# Shaping a minibinder against the toxin CcdB

The starting design is a helical minibinder of 94 residues, and modeling finds no settled way for it to sit on its target, the toxin CcdB from Campylobacterota. All structures and binding effects here are computed estimates, untested by experiment.

Target sequence: MAQFDVYPNPNESSAALFPYLVDITNPLHDDLKLRVVVPLCSDGAAIRHLNPIFTIEGKAVYLSVMDIAGVPASLLSKAPVANLSEKHSEIIDAIDFLLNGF

Starting binder: SELEEEREELLDEFFELQAKVAEAQARYRELAARQEDEELLRRMLRAQFDAIKAMIRFRRAYLDNPGNIELAEERFEDAEEAYEEFVEALDEAA

In silico complex, binder last:
Amino acid sequence: MAQFDVYPNPNESSAALFPYLVDITNPLHDDLKLRVVVPLCSDGAAIRHLNPIFTIEGKAVYLSVMDIAGVPASLLSKAPVANLSEKHSEIIDAIDFLLNGF
Amino acid sequence: SELEEEREELLDEFFELQAKVAEAQARYRELAARQEDEELLRRMLRAQFDAIKAMIRFRRAYLDNPGNIELAEERFEDAEEAYEEFVEALDEAA
Repeated sequence: MAQFDVYPNPNESSAALFPYLVDITNPLHDDLKLRVVVPLCSDGAAIRHLNPIFTIEGKAVYLSVMDIAGVPASLLSKAPVANLSEKHSEIIDAIDFLLNGF
Repeated sequence: SELEEEREELLDEFFELQAKVAEAQARYRELAARQEDEELLRRMLRAQFDAIKAMIRFRRAYLDNPGNIELAEERFEDAEEAYEEFVEALDEAA
């Protein structure tokens, strides 16, 4: 698994709203039990100006930074479907805005 | 080891807290869609951000300082307090 890998959301109950998870875990951390993910959301929310929009598997989704979460690494057992490393700056800027903006 | 067991237990507790925060966030979305009192909206949003930031601080302490369980425990307690304040803000707006 690599930073910015995009995984299908394994939680069926939330997958309609959050079809994907982006792994943003800092590669310098060596804790194999915890990954940091941000869901990619299929539905527009009131905070869209905080959330960059991407196309994954032909679907428009946005980075829901407010839903950033830690998950067990075992949850990300499937193959990633995309990698967003080329959008690294947009992702980092959105997280920085979360930490510094409110 | 004893430290590894303590870290696993703390992480399990954190996942439980994270589930509670996610439930509170779902409740926030429902209340915010109907709330016309701007002050209550601001308090709910601020409490949500504070809870999310406290959880980020826990993750950093846990990952960056694996030998210092006491720091991670302190950050976990901070996250619990922020969660309780978030729920309190939601209850006031309900």

Each trial edits the parent, meaning the best binder so far, and is judged against it.

## Trial 1: Q25I and L63E

With Q25I and L63E installed, the design is predicted to be an inferior binder. Helix 1 trades a polar amide for a branched hydrocarbon, while helix 2 trades leucine for an acid. Neither version has a reliable placement, so contacts cannot explain the loss.

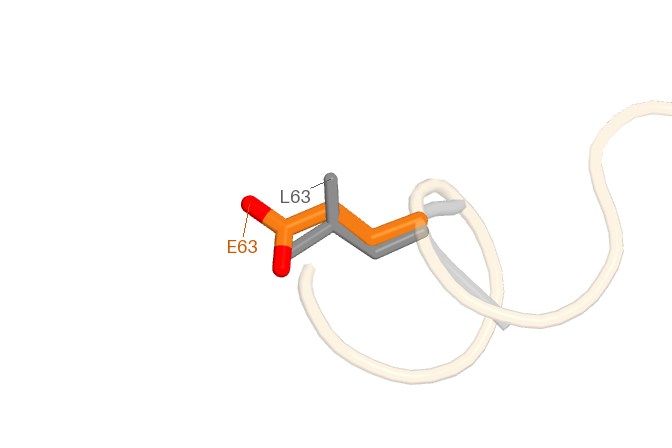
Binder edit L63E, with the old side chain gray and the new one orange; target residues, blue in close-ups, are too distant to appear here. Here and below, any dashes link polar atoms that lie close in one sampled model; the description keeps to bonds found in a majority of the models.

## Trial 2: F49A

If F49A is tested, it should come out about level with the parent. Removing a large aromatic ring from helix 2 makes little difference to a binder whose position remains uncertain. The edit is not kept.

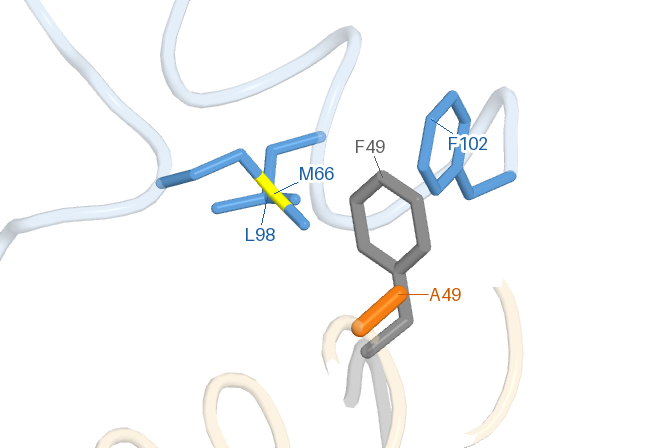
Binder edit F49A with target M66, L98 and F102.

## Trial 3: Q25I and Y62N

Q25I with Y62N is flagged as probably looser than the parent in modeled binding. The isoleucine on helix 1 now accompanies a small amide replacing tyrosine on helix 2. Both losing pairs share Q25I, but without a dependable pose or a single edit, the cause stays open.

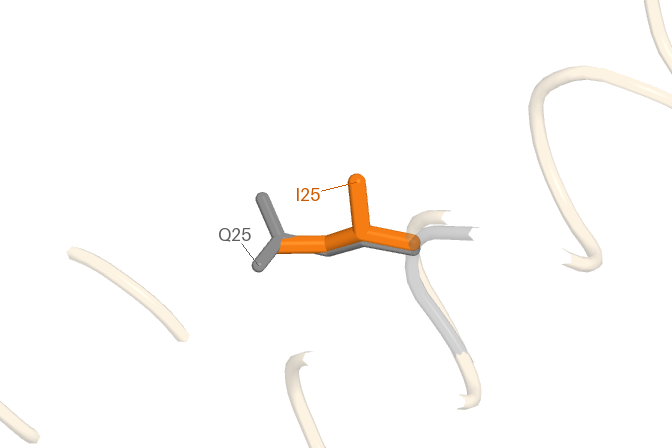
Binder edit Q25I in overlay, with no target residue near enough to draw.

## Trial 4: F49I and L63A

Once F49I and L63A are introduced, the predicted interaction persists essentially unaltered. Both helix 2 side chains shrink while staying nonpolar. No clear binding mode emerges, and the parent stays.

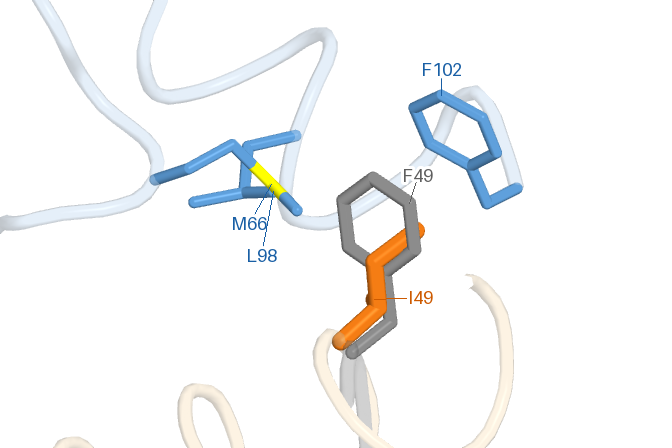
Binder edit F49I with target M66, L98 and F102.

## Trial 5: L63R

With L63R installed, the binder is expected to prove inferior. This lone edit suggests that a long, positively charged side chain suits this helix 2 position less well than leucine, although the placement is too uncertain to say why.

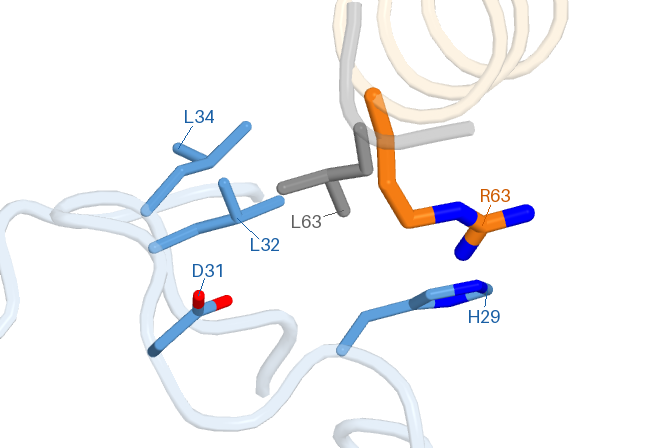
Binder edit L63R with target H29, D31, L32 and L34.

## Trial 6: I52M and Y62N

If I52M and Y62N are tested, they should come out behind the parent. Helix 2 gains a flexible methionine and loses an aromatic ring. Y62N has now appeared in two losing pairs, but never alone, and there are no trustworthy contacts to interpret.

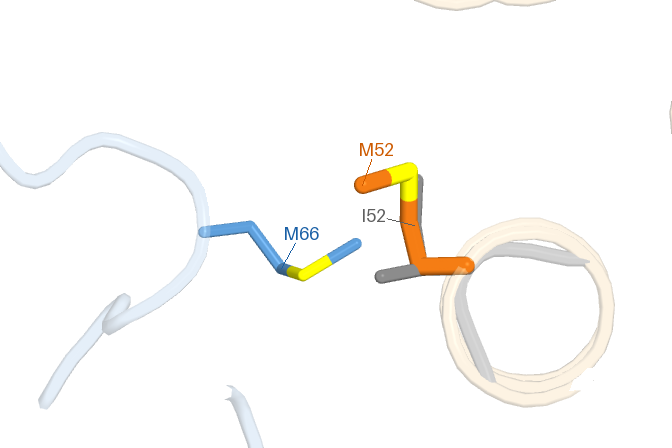
Binder edit I52M in overlay, with target M66.

## Trial 7: F15Y and I56V

F15Y with I56V is flagged for looser predicted binding than the parent. One edit adds a hydroxyl on helix 1, and the other shortens a branched side chain on helix 2. The complex remains unresolved and the loss unexplained, so the starting design continues as parent.

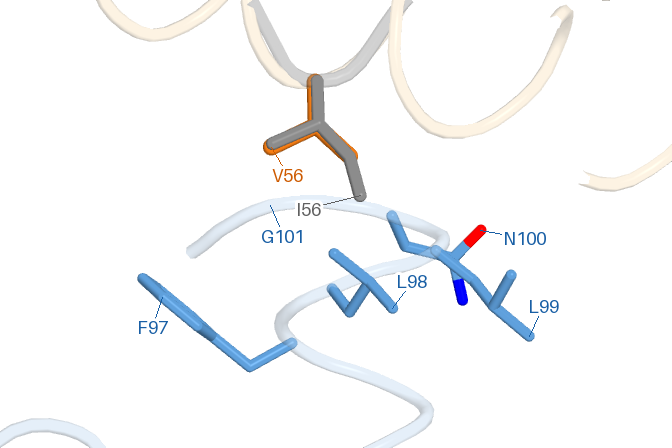
Binder edit I56V with target F97, L98, L99, N100 and G101.

## Trial 8: L45I

Once L45I is introduced, the computed interaction stays about the same. The edit moves a branch point on this helix 2 side chain while preserving its size and hydrophobicity. It does not settle the pose and is not kept.

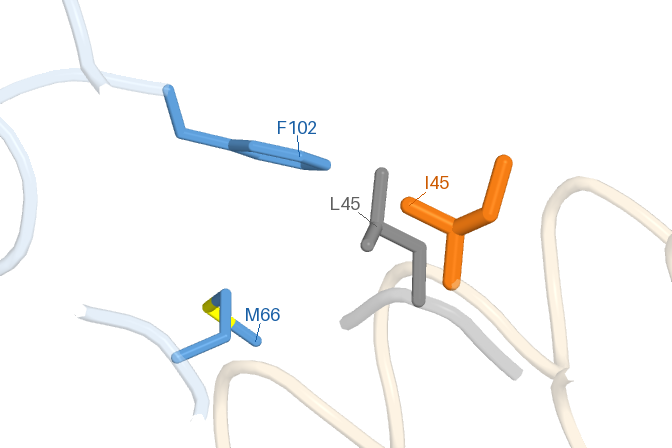
Binder edit L45I with target M66 and F102.

## Trial 9: I56F and R59F

With I56F and R59F installed, the design is predicted to be a far superior binder, and it becomes the parent. A well-defined pose appears for the first time. On helix 2, F56 nestles against target I68, I95 and L99, while F59 covers the target's strand residues V36, A69 and G70.

These surfaces are largely nonpolar, so a phenyl ring plausibly suits them better than the charged arginine did. Because the edits arrive together, this trial cannot divide the credit.

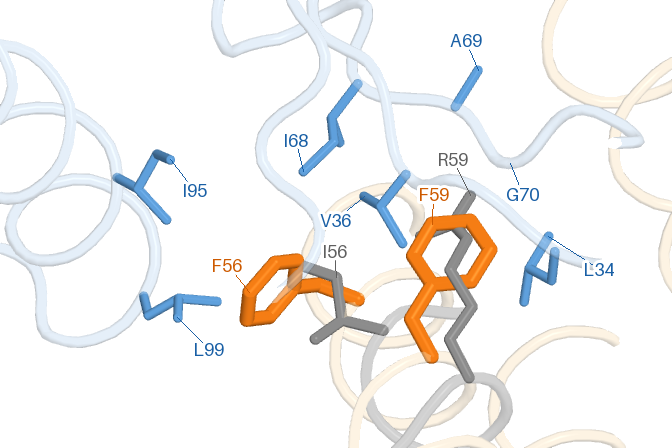
Binder edits R59F and I56F with target L34, V36, I68, A69, G70, I95 and L99.

## Trial 10: Q25F and F56L

If Q25F and F56L are tested, they should fall behind the parent. Q25 on helix 1 hydrogen-bonds to the backbone of target M66, whereas phenylalanine only grazes target M66 and D67. On helix 2, L56 retains target I68 and L99 but no longer reaches I95.

New contacts from binder L11 to target K33 and from binder F59 to target L34 evidently do not compensate. The lost hydrogen bond is a plausible cost, though either edit could be responsible.

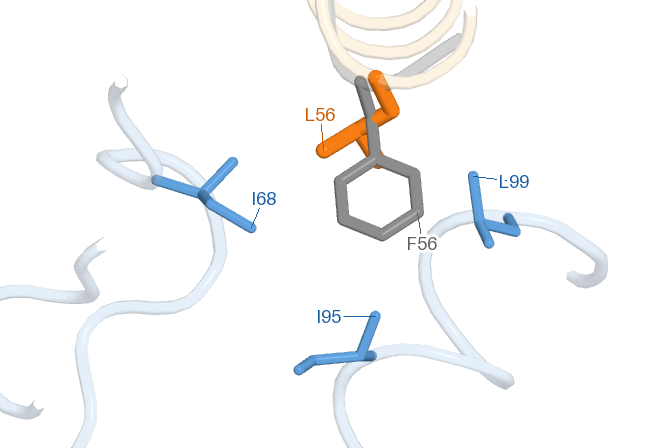
Binder edit F56L with target I68, I95 and L99.

## Trial 11: E8R and K53E

E8R with K53E, a pair of charge reversals, is flagged as likely to bind more loosely than the parent in the model. E8 on helix 1 forms a salt bridge with target K33; arginine forfeits it and brings like charges near each other. On helix 2, K53 only brushes target L98 and L99, while E53 rests against that L99. The broken bridge, the acid beside a hydrophobic residue, or both may account for the decline.

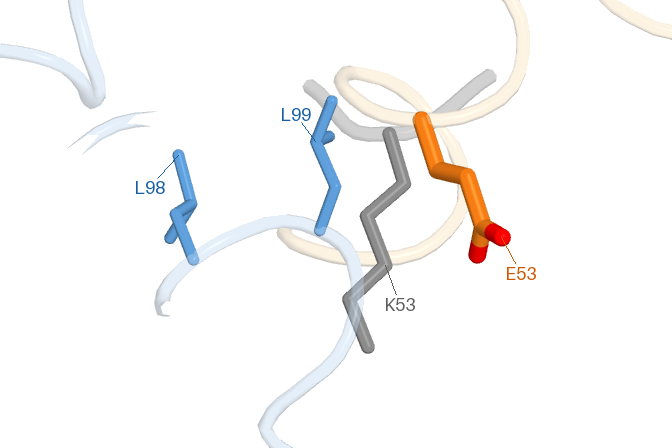
Binder edit K53E with target L98 and L99.

## Trial 12: I52A and F56I

Once I52A and F56I are introduced, the predicted interaction strengthens, and both helix 2 edits are carried forward. A52 keeps the contact with target M66 and adds target L98. Position 56, restored to its original isoleucine, holds target I68 and L99 and exchanges I95 for L98. Elsewhere, binder R29 gains target L17, binder F59 gains target I68, and binder F15 loses target V71.

Smaller side chains may let the helix seat more closely. The reversal also shows that F56 is dispensable here, which points indirectly to R59F in the earlier gain.

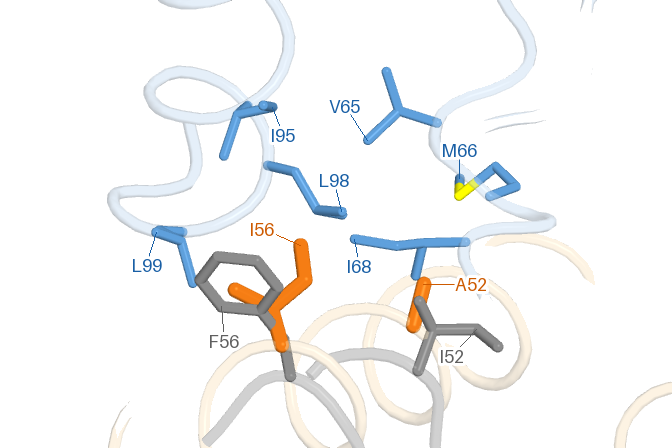
Binder edits F56I and I52A with target V65, M66, I68, I95, L98 and L99.

## Trial 13: Q25R and F59H

With Q25R and F59H installed, the binder is expected to be inferior. R25 gives up the hydrogen bond to the backbone of target M66, instead lying against that residue and forming a salt bridge with target D67. H59 keeps target V36, A69 and G70, loses I68, and hydrogen-bonds to the G70 backbone.

New polar contacts do not guarantee improvement. Polar groups must shed water to enter an interface, and these may not repay that cost.

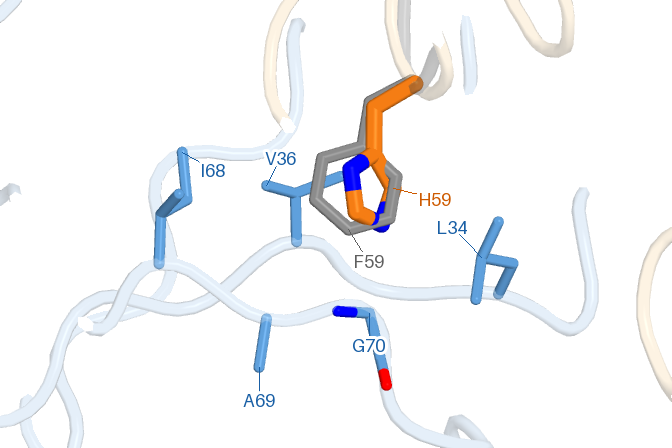
Binder edit F59H with target L34, V36, I68, A69 and G70.

## Trial 14: F49A

If F49A is tested on this parent, it should come out ahead, so it is adopted. F49 contacts target M66, L98 and F102; alanine keeps M66 and F102. Binder A52 and I56 also lose their contact with target L98.

Lost contacts do not explain a gain, but the ring may have crowded the interface. The same edit was neutral in trial 2, so its value depends on the surrounding design, perhaps on having a settled pose.

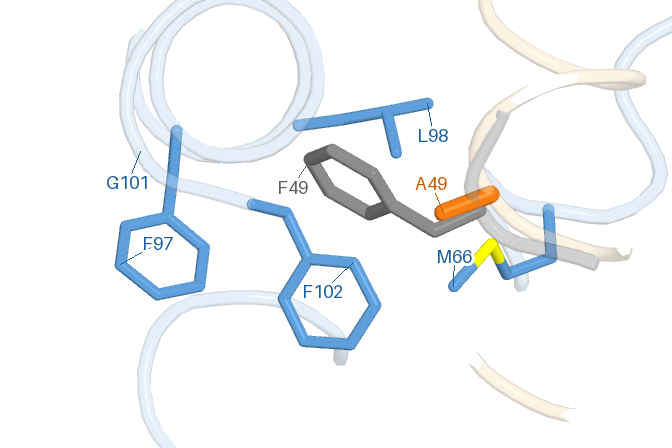
Binder edit F49A with target M66, F97, L98, G101 and F102.

## Trial 15: Q18E and L45F

Q18E with L45F is flagged for weaker predicted binding than the parent. On helix 1, E18 preserves glutamine's contacts with target A69 and G70, including the hydrogen bond to the G70 backbone. On helix 2, F45 keeps target F102 and adds M66, while binder Q25 gains target D67.

The contacts alone do not account for the loss. Partly burying a charge at 18 or adding bulk at 45 might.

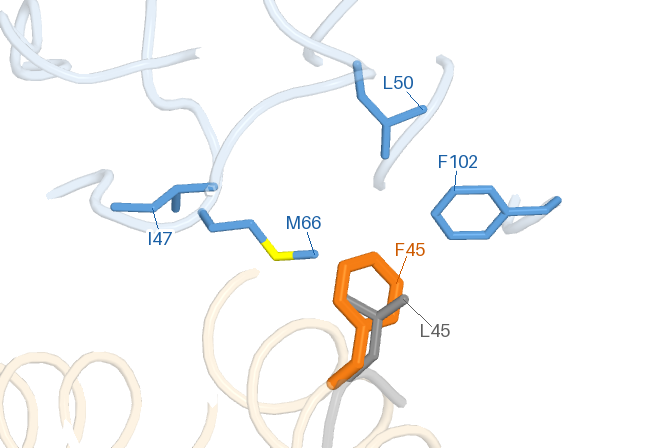
Binder edit L45F with target I47, L50, M66 and F102.

## Trial 16: R29H and Q48S

Once R29H and Q48S are introduced, the modeled interaction is about unchanged, and the parent stays. On helix 1, H29 still lies against target L17 and F18, replacing arginine's salt bridge to target D67 with packing and a hydrogen bond. On helix 2, the short S48 nearly loses glutamine's contact with target M66.

Binder F14, Q25 and L45 pick up target G70, D67 and M66, respectively, so gains and losses may cancel.

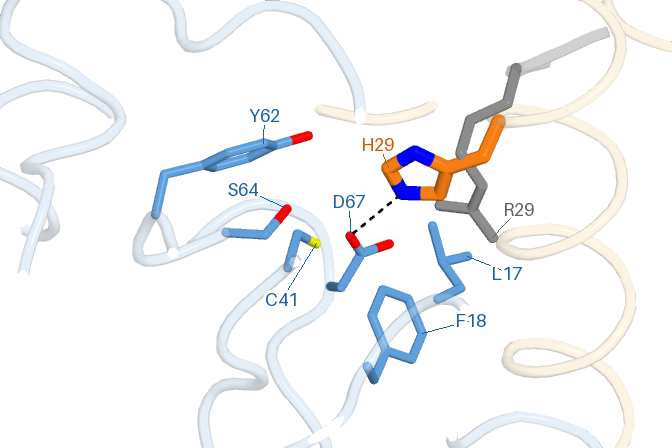
Binder edit R29H with target residues including L17, F18 and D67.

## Trial 17: L45M and D64S

With L45M and D64S installed, the binder is predicted to be roughly equivalent, and neither helix 2 edit is kept. M45 leaves target F102 and merely skims target R48, while S64 loses aspartate's hydrogen bond to target H29. Binder Y28 gains contact with target R48. Either that compensates, or the lost contacts contribute little.

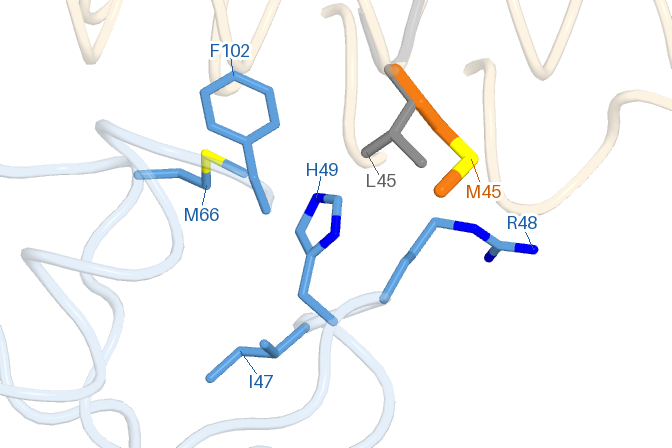
Binder edit L45M with target I47, R48, H49, M66 and F102.

## Trial 18: Q48E and L63K

If Q48E and L63K are tested, they should come out far behind the parent. In the parent's helix 2, Q48 leans on target M66, while L63 sits against target H29 and L34 and hydrogen-bonds through its backbone to H29. The variant can no longer be placed reliably.

Both edits put charge where the parent meets nonpolar surface, a likely penalty. Neither is isolated, though the result agrees with the earlier losses involving L63E and L63R.

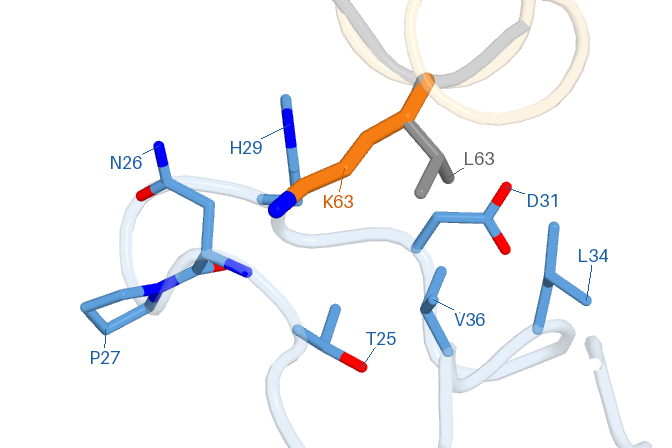
Binder edit L63K in overlay, with target residues including H29, D31, L34 and V36.

## The best design and what CcdB wants

The best design comes from trial 14. It differs from the start by F49A, I52A and R59F, has a confidently modeled interface, and is predicted to bind far better.

Final binder: SELEEEREELLDEFFELQAKVAEAQARYRELAARQEDEELLRRMLRAQADAAKAMIRFFRAYLDNPGNIELAEERFEDAEEAYEEFVEALDEAA

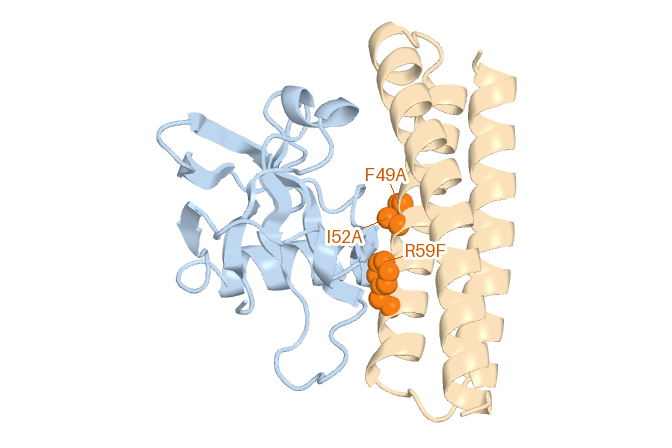
The whole final complex, with the target pale blue, the binder pale orange, and the side chains changed by F49A, I52A and R59F as orange spheres.

The predictions favor a helix 2 face that combines hydrophobic anchors with small neighbors. Binder F59 covers target V36, A69 and G70, binder I56 meets target I68 and L99, and binder Y62 and L63 rest on target L34. Alanines at binder positions 49 and 52 suit the area around target M66, although only F49A earns its gain as a single edit.

On helix 1, the favored design uses neutral amides to reach the target's backbone, with Q18 bonding to target G70 and Q25 to target M66. Binder L11 and F15 add nonpolar cover over target L34, and binder R29 pairs with target D67. Positions 29, 45, 48 and 64 of the binder tolerate some substitution.

The predictions argue against charge at binder position 63 and, once the binder is seated, an aromatic ring at 49. More tentatively, since the evidence comes from paired edits, they disfavor replacing Q25 or Y62, making 59 polar, putting acids at 18 or 48, and reversing the charges at 8 and 53.